# Substitutions in a nanobody against a bS18 acetyltransferase

One tyrosine in a loop of the target meets side chains from both CDR1 and CDR3 of the starting nanobody. The target is [ribosomal protein bS18]-alanine N-acetyltransferase from unclassified Gammaproteobacteria. Every structure and outcome here comes from computational prediction, and no binding was measured.

Target sequence: MRFIDLPFVMKNEKAAYSHPWSEGNFRTSLKANDSCQLLQLDGVTVGHGILSAGAGEAHVLNLCVHPDYQGQGLGKALLEHLIGEAKHRRARSLFLEVRASNHVAAALYAGLGFNEIGRRPGYYPLDGRRREDALVMGKELF

Starting nanobody: QVQLQESGGGLVQAGGSLRLSCAASGNTNIFFNAGWYRQAPGKEREFVAAIFFTGLTKYADSVKGRFTISRDNAKNTVYLQMNSLKPEDTAVYYCASNFGLYWGQGTQVTVSS

Structure prediction before any mutation:
């Protein structure tokens, strides 16, 4: 991912999430030397992933596949790539957060060897005053 | 509705110290992953420091060894201890939960020569 890719990244992010990252958040990750990966299908950017790594651990900060391209195994392929990036950066553990209502994503993560290790009540916004829990999941990378 | 509020900013001489605080409203435990960011006039917002739920900390190269992020879960508060301040540290400092899921309003830090 480069700065010139951000218009396409933002289009996909806004389509996929009710509370999307800002362009500023992606710019910050690029400057912080996070692993910022594009998912491309036939030269079209249809998703992205952001990984932060250090001190033997890594965190998936953002993972997106455009809604029109979901259900085709692309999310799995993107996450498998990020697992490889975490290993390349010598992480022994990989962590992520997901909305408790996102059963599809949670099932994907469990299928790739992530286990639920915690829950944060009311962490994510829903609408106005309502909140949703985060599931915290972890995977060991031996 | 979660609100983050920064405090502890101000005017300080170069070489001085400040400690920023960021408190979350209500009974919400939102500092699971927390960070500090800053924006100088005419520049983009930049990363300063993060603390992950594991206790791992990460710093921008420009602040390593001078700034320390910490978290007090009992007080639902995140801190940024800033030592050996330089004029280039002058900016509005923002706290954020989970890499920008929630943002504070910012506190001004001005470092004079």
């Amino acid at each position: 991912m480069r700065f010139i890719d951000l218009p396409f990244v933002m289009k996909n992010e806004k389509a996929a999430y009710s509370h999307p990252w800002s362009e500023g958040n992606f710019r910050t990750s690029l400057k912080a030397n996070d692993s910022c990966q594009l998912l491309q299908l036939d030269g079209v950017t249809v998703g992205h992933g952001i990984l932060s790594a250090g001190a033997g651990e890594a965190h998936v900060l953002n993972l997106c596949v455009h809604p029109d391209y979901q259900g085709q195994g692309l999310g799995k392929a993107l996450l498998e790539h990020l697992i490889g990036e975490a290993k390349h950066r010598r992480a022994r553990s990989l962590f992520l957060e997901v909305r408790a209502s996102n059963h599809v994503a949670a099932a994907l993560y469990a299928g790739l060897g992530f286990n639920e290790i915690g829950r944060r009540p009311g962490y994510y916004p829903l609408d106005g005053r309502r909140r949703e829990d985060a599931l915290v999941m972890g995977k060991e990378l031996f | 509705q979660v609100q983050l509020q920064e405090s502890g900013g101000g005017l300080v001489q170069a070489g001085g110290s400040l400690r920023l605080s960021c408190a979350a409203s209500g009974n919400t435990n939102i500092f699971f992953n927390a960070g500090w960011y800053r924006q100088a006039p005419g520049k983009e917002r930049e990363f300063v420091a993060a603390i992950f739920f594991t206790g791992l900390t990460k710093y921008a190269d420009s602040v390593k060894g001078r700034f320390t992020i910490s978290r007090d879960n009992a007080k639902n508060t995140v801190y940024l201890q800033m030592n050996s301040l330089k004029p280039e540290d002058t900016a509005v400092y923002y706290c954020a939960s989970n890499f920008g899921l929630y943002w504070g309003q910012g506190t001004q830090v001005t470092v004079s020569s």

Residues are numbered sequentially along each chain, without an antibody numbering scheme. That tyrosine is the target's Tyr123, and every substitution is in the nanobody.

1. N98W replaces a CDR3 asparagine that lies against the target's Tyr123. Should it be kept or cut, or does it make no difference? Cut it: predicted binding worsens. The candidate cannot be placed reliably on the target, so its contacts are unknown, but tryptophan may be too bulky here.

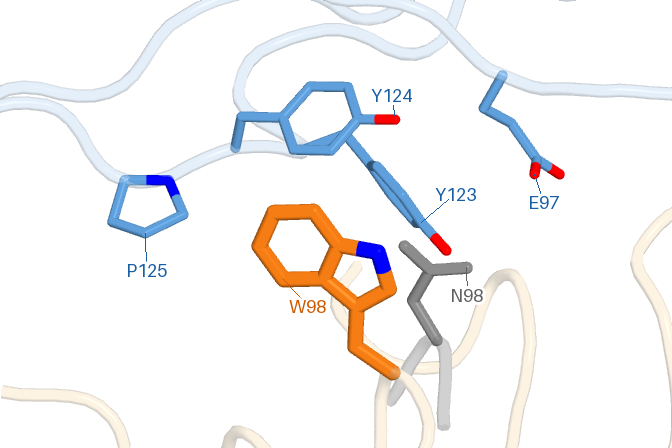
N98W, with the old side chain in gray, the new one in orange and the target's Glu97, Tyr123, Tyr124 and Pro125 in blue. These views use one predicted model apiece and draw its polar contacts as dashes; the text follows the consensus of the predictions, so the two can differ.

2. In CDR2, Phe52 rests on the target's His59 and Leu61. Does the F52N candidate bind more tightly than the running best? No, it is predicted to bind far less tightly. No dependable binding mode emerges. A small polar amide probably cannot cover this patch as the ring does.

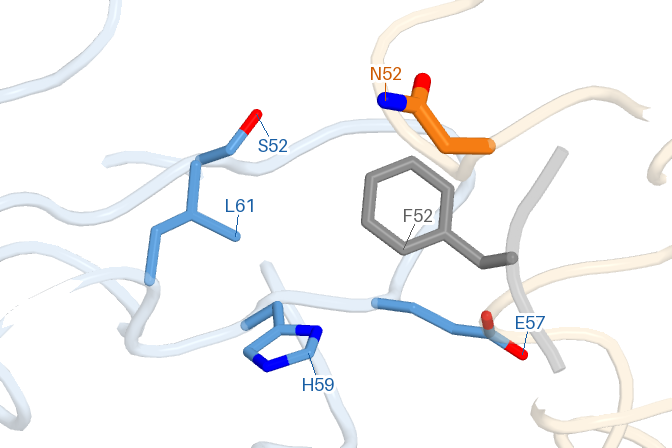
F52N with the target's Ser52, Glu57, His59 and Leu61.

3. F52Q exchanges the same ring, over the target's His59 and Leu61, for a longer amide. What happens to the bound state? It is greatly destabilised in the prediction. Again the nanobody's placement is uncertain, which suggests that extra reach does not make up for the lost aromatic surface.

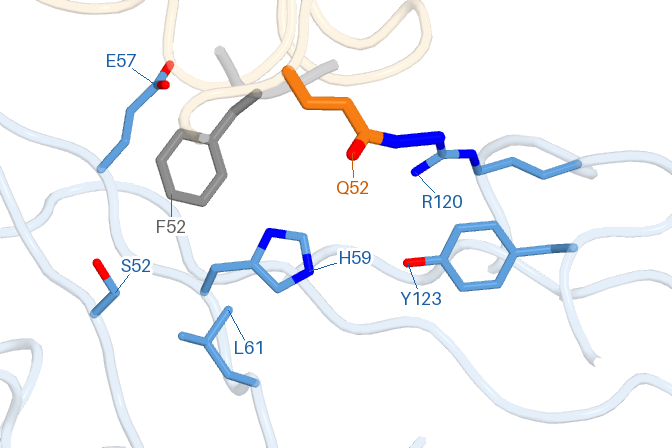
F52Q with target residues including His59 and Leu61.

4. Phe99 in CDR3 touches the target's Leu61 and hydrogen-bonds through its backbone to the target's Asn25. Is the F99D candidate a stronger or weaker binder? Stronger, as modelled, and it becomes the running best. Asp99 contacts and hydrogen-bonds to the target's Tyr123, and its backbone bond moves to Trp21. Binder Leu56 and Leu101 gain the target's Ala55 and His19 respectively, while Phe32 and Asn98 leave Tyr123 and Tyr102 loses its packing with Arg131. The benefit may come from both the new polar bond and this resettling.

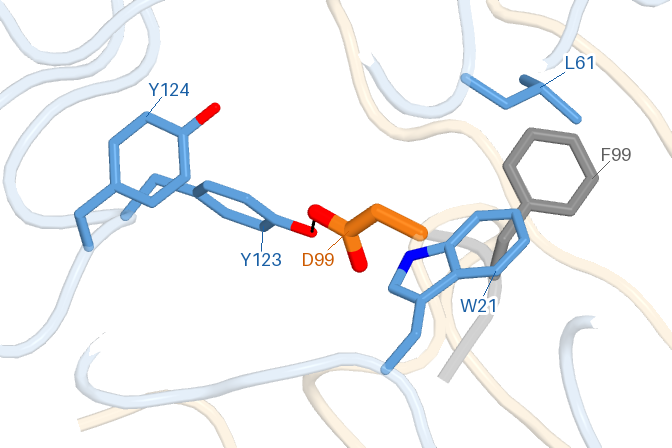
F99D with the target's Trp21, Leu61, Tyr123 and Tyr124.

5. Thr54 in CDR2 hydrogen-bonds to the target's Glu57 and nestles against both that residue and Phe95. What is the call on T54K? Cut it, as predicted binding is far worse. No trustworthy arrangement of the complex results. Lysine could in principle pair with the glutamate, but it is probably too long for a spot that suits threonine.

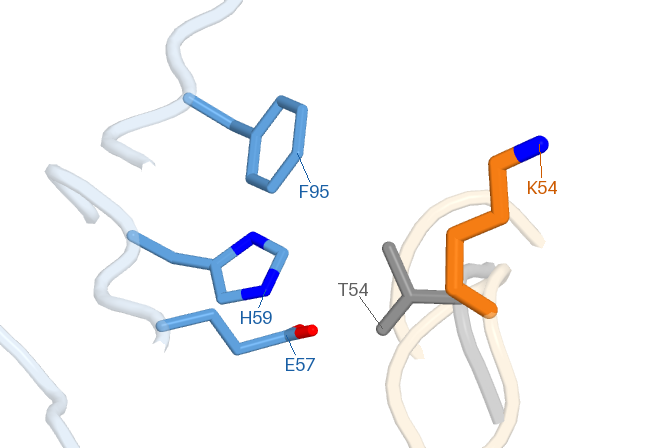
T54K, laid onto the earlier design's pose, with the target's Glu57, His59 and Phe95.

6. Tyr102 in CDR3 lies on the target's Tyr123 and hydrogen-bonds to that residue's backbone and to Arg131. Does Y102N tighten binding? No, the prediction is looser binding. Asn102 only grazes Arg131, apparently being too short to supply either the hydrogen bonds or the ring contact.

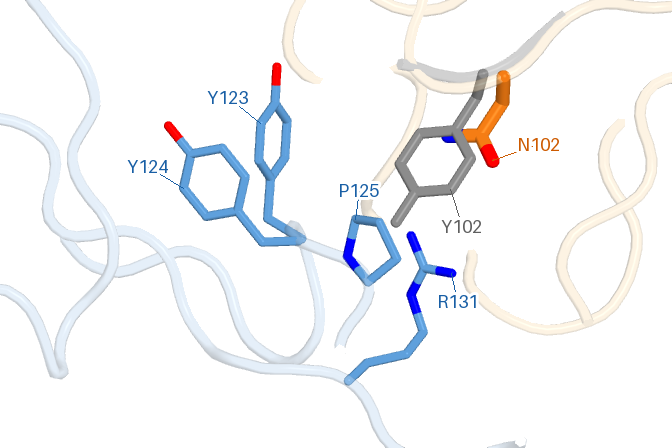
Y102N with the target's Tyr123, Tyr124, Pro125 and Arg131.

7. F53G removes a CDR2 ring that sits among the target's His59, Phe95, Ile117 and Val136. How does the bound state respond? It is predicted to be much less stable, and the nanobody has no well-defined position. Glycine likely leaves this largely hydrophobic patch uncovered and may also loosen the loop.

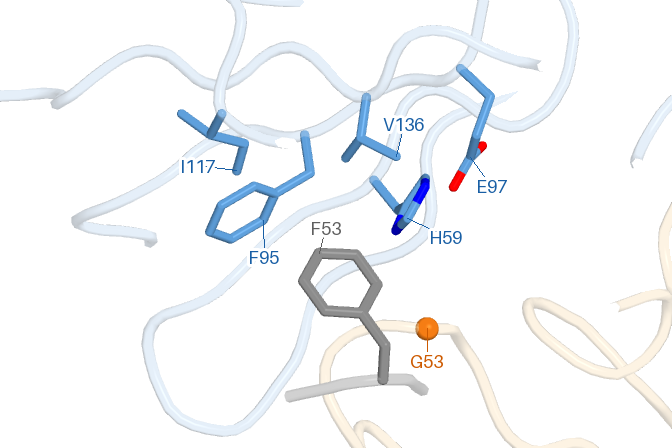
F53G with the target's His59, Phe95, Glu97, Ile117 and Val136.

8. Leu56 in CDR2 touches the target's Gly54, Ala55 and Glu57. Is L56W stronger or weaker than the running best? It is predicted to be stronger and is carried forward. Trp56 keeps those contacts and extends to the target's Ser52, Ala53 and His59. The small residues along this stretch probably leave room for a broad, flat ring.

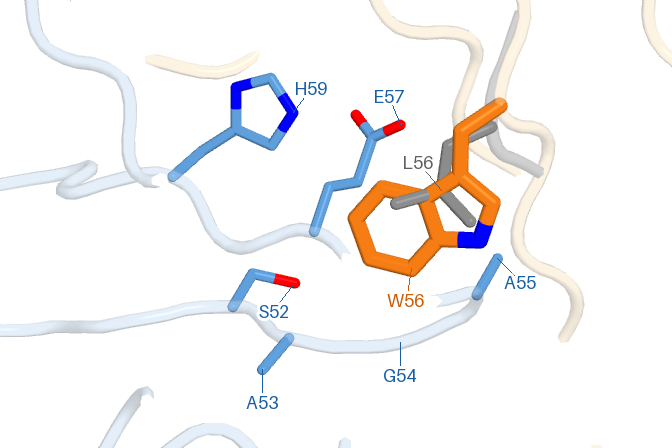
L56W with the target's Ser52, Ala53, Gly54, Ala55, Glu57 and His59.

9. The binder's Thr28, in CDR1, only brushes the target's Pro121, Gly122, Tyr123 and Arg131. Is T28I worth keeping? Yes, predicted binding improves, and it joins the running best. Ile28 makes fuller contact with Gly122, Tyr123 and Arg131. Its larger, nonpolar side chain seems to close a gap that threonine leaves open.

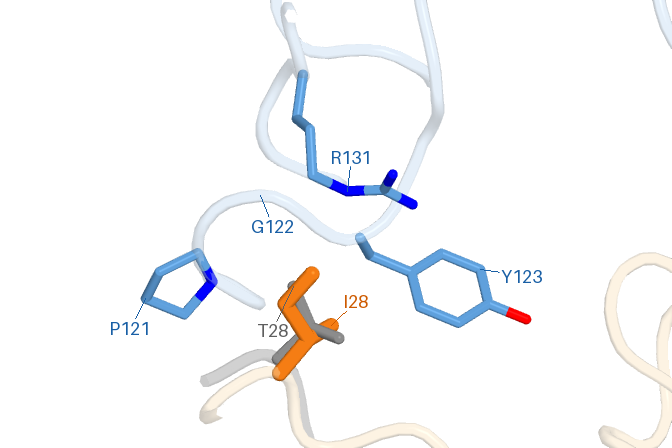
T28I with the target's Pro121, Gly122, Tyr123 and Arg131.

10. In the running best, Asn98 has only a glancing contact with the target's Trp21. Does the N98V candidate bind more tightly? Yes, according to the prediction, and the valine stays. Val98 reaches the target's Leu61. Given the earlier result with tryptophan, this position appears to favor a compact hydrophobic side chain.

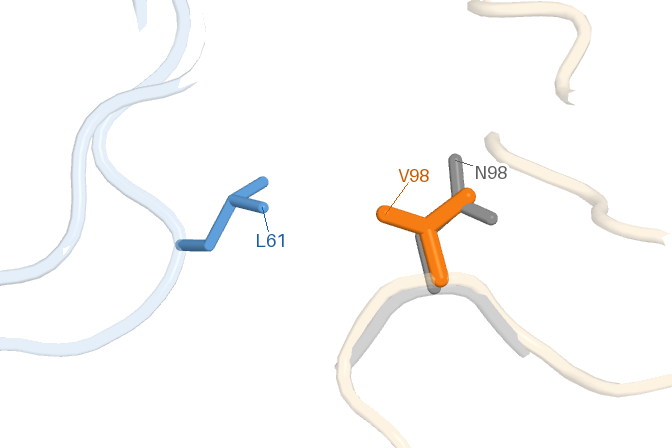
N98V with the target's Leu61.

11. W56R replaces the indole that spans the target's Ser52 to Ala55, Glu57 and His59. What is the effect on the bound state? The modelled complex is destabilised. Arg56 retains only Gly54, Ala55 and Glu57, much like the earlier leucine, and forms no salt bridge with the glutamate. Binder Lys58 also trades its hydrogen bond to the target's Ser52 for one to the Ala32 backbone. Broad coverage seems to matter more here than charge.

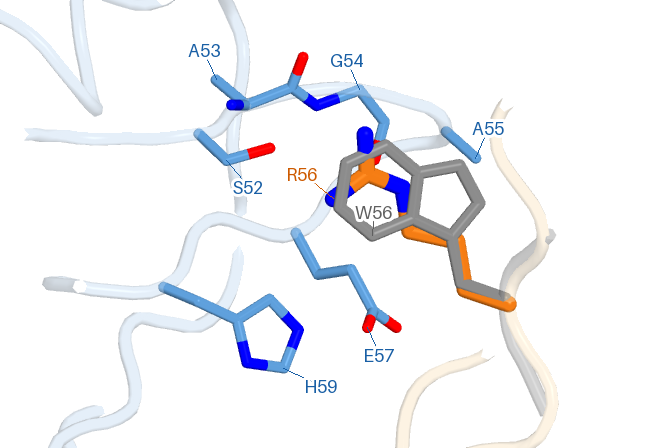
W56R with the target's Ser52, Ala53, Gly54, Ala55, Glu57 and His59.

12. Asn29 in CDR1 hydrogen-bonds through its backbone to the target's Arg120. Is the N29S candidate stronger or weaker? Neither: its predicted binding is about on par, so Asn29 remains. Serine keeps the backbone bond and adds a side-chain bond to Arg120. That addition may be worth little because water can satisfy the same groups.

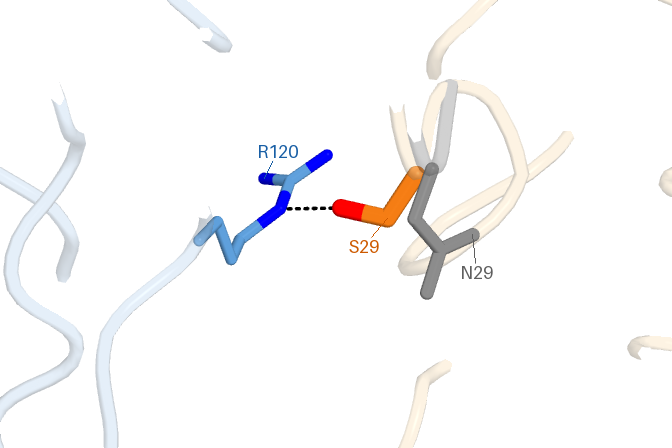
N29S with the target's Arg120.

13. Gly100 in CDR3 makes only faint contact with the target's Asn25. Should G100Y be kept or cut? Keep it: computed binding improves, making this the running best. Tyr100 lies against the target's Trp21, Asn25 and Thr28 and hydrogen-bonds to its Ser29. Filling the space beside this helix apparently outweighs the contacts lost from binder Val98 to Leu61 and from binder Leu101 to His19.

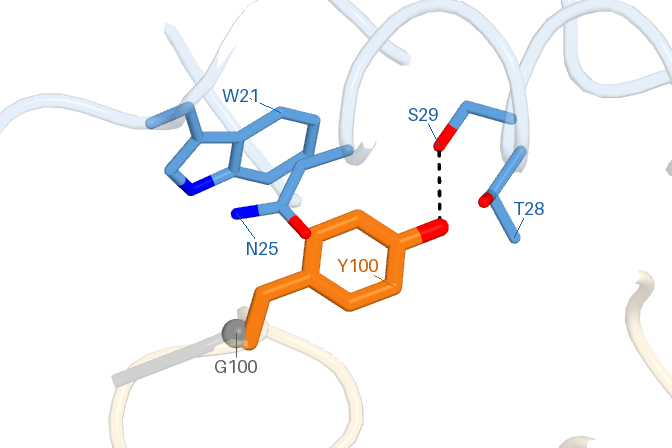
G100Y with the target's Trp21, Asn25, Thr28 and Ser29.

14. Ile30 in CDR1 leans on the target's Tyr123. Does I30V bind more tightly than the running best? No, it is predicted to bind about as tightly, and isoleucine is retained. Val30 only skims the target's Arg120 and Tyr123, so the contact made by isoleucine's extra carbon probably contributes little.

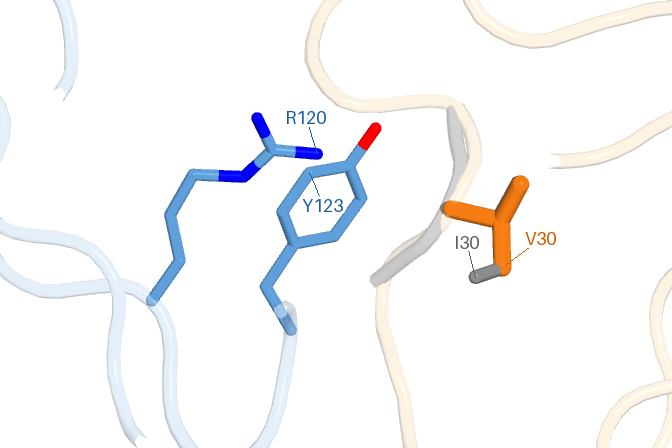
I30V with the target's Arg120 and Tyr123.

15. T54N alters the threonine that hydrogen-bonds to the target's Glu57 and fits against Glu57 and Phe95. How does this affect the bound state? It is predicted to be destabilised. Asn54 keeps the hydrogen bond but loses the close fit, while binder Phe53 parts from the target's Val136 and binder Trp56 from its Ser52. Together with the lysine result, this suggests that threonine's compact, branched shape matters.

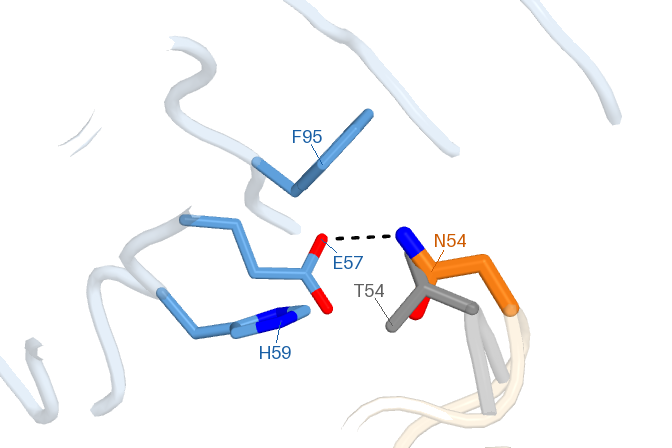
T54N with the target's Glu57, His59 and Phe95.

16. Phe52 now rests on the target's His59 alone. Is the F52S candidate a stronger or weaker binder? Weaker, in the prediction. The serine hydrogen-bonds to the target's Glu57, and binder Trp56 and Lys58 gain bonds to the backbones of Ala55 and Ala32 respectively. However, the ring contact with His59 is gone, and Trp56 no longer lies snugly on the target's Ser52 and Ala55. As with the amides, polar groups seem a poor exchange for the ring.

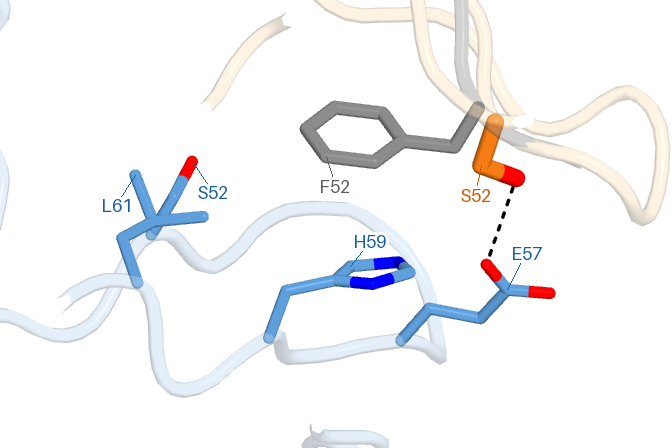
F52S with the target's Ser52, Glu57, His59 and Leu61.

17. N29D puts a negative charge on the residue whose backbone bonds to the target's Arg120. Keep, cut or indifferent? Indifferent: predicted binding is essentially flat, and the running best is unchanged. Asp29 preserves the backbone bond without forming a salt bridge. As with serine, the main chain appears to do the useful work.

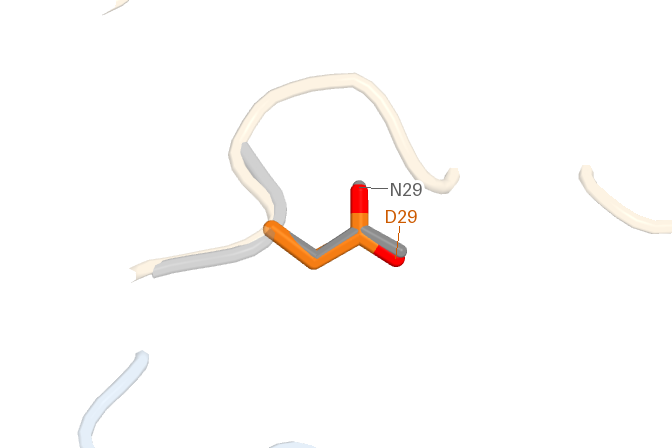
N29D, with no target residue close enough to be drawn.

18. Phe32 in CDR1 contacts the target's Glu97, Arg120 and Val136. Does F32Y give tighter binding? No, predicted binding is about the same, and phenylalanine stays. Tyr32 keeps only Arg120. Binder Ile28 loses the target's Gly122 and Tyr123, and Asn29 loses its backbone bond, while Val98 regains Leu61. These contacts do not explain why the losses cost so little.

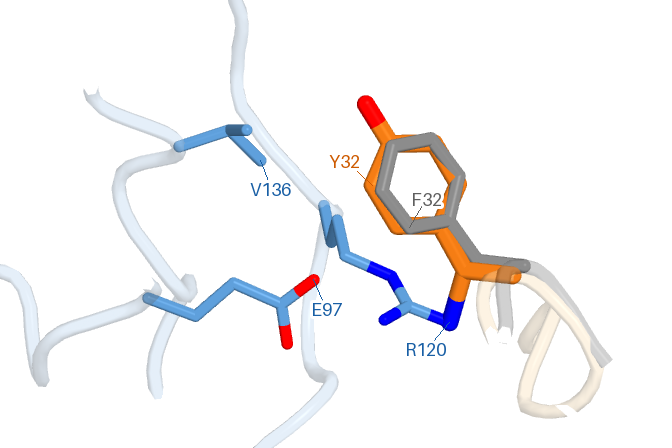
F32Y with the target's Glu97, Arg120 and Val136.

The best design overall is candidate 13, which carries T28I, L56W, N98V, F99D and G100Y. Its modelled interface is confident, and it is predicted to bind far better than the starting nanobody.

Final sequence: QVQLQESGGGLVQAGGSLRLSCAASGNINIFFNAGWYRQAPGKEREFVAAIFFTGWTKYADSVKGRFTISRDNAKNTVYLQMNSLKPEDTAVYYCASVDYLYWGQGTQVTVSS

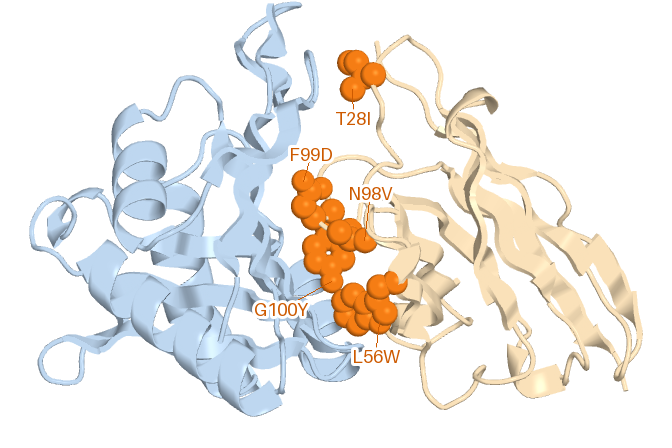
The whole final complex, with the target in pale blue, the binder in pale orange and the side chains that differ from the start as orange spheres.

Against this target, the predictions favor an aromatic CDR2: Phe52 on the target's His59, Phe53 in the patch around Phe95, Ile117 and Val136, and Trp56 across the stretch from Ser52 to His59. Between them, binder Thr54 supplies both a hydrogen bond to Glu57 and a close fit.

Around the target's Tyr123, they favor a hydrophobic Ile28, a hydrogen-bonding Asp99 and the long aromatic reach of Tyr102. Asp99 is preferred to phenylalanine even though it ends up near the like-charged Glu97 of the target. Binder position 98 suits a small hydrophobic residue, and position 100 a tyrosine that reaches the target's Trp21 and the neighbouring helix. Binder positions 29, 30 and 32 tolerate the conservative changes tried. The salt bridges from binder Glu44 to the target's Arg27 and Lys31, and from binder Lys58 to Asp34, persist, but these positions are untested.

The predictions disfavor giving up the rings at binder positions 52, 53, 56 and 102, putting tryptophan at 98, or replacing Thr54 with lysine or asparagine. In particular, a positive charge beside the target's Glu57 does not appear to repay a loss of fit.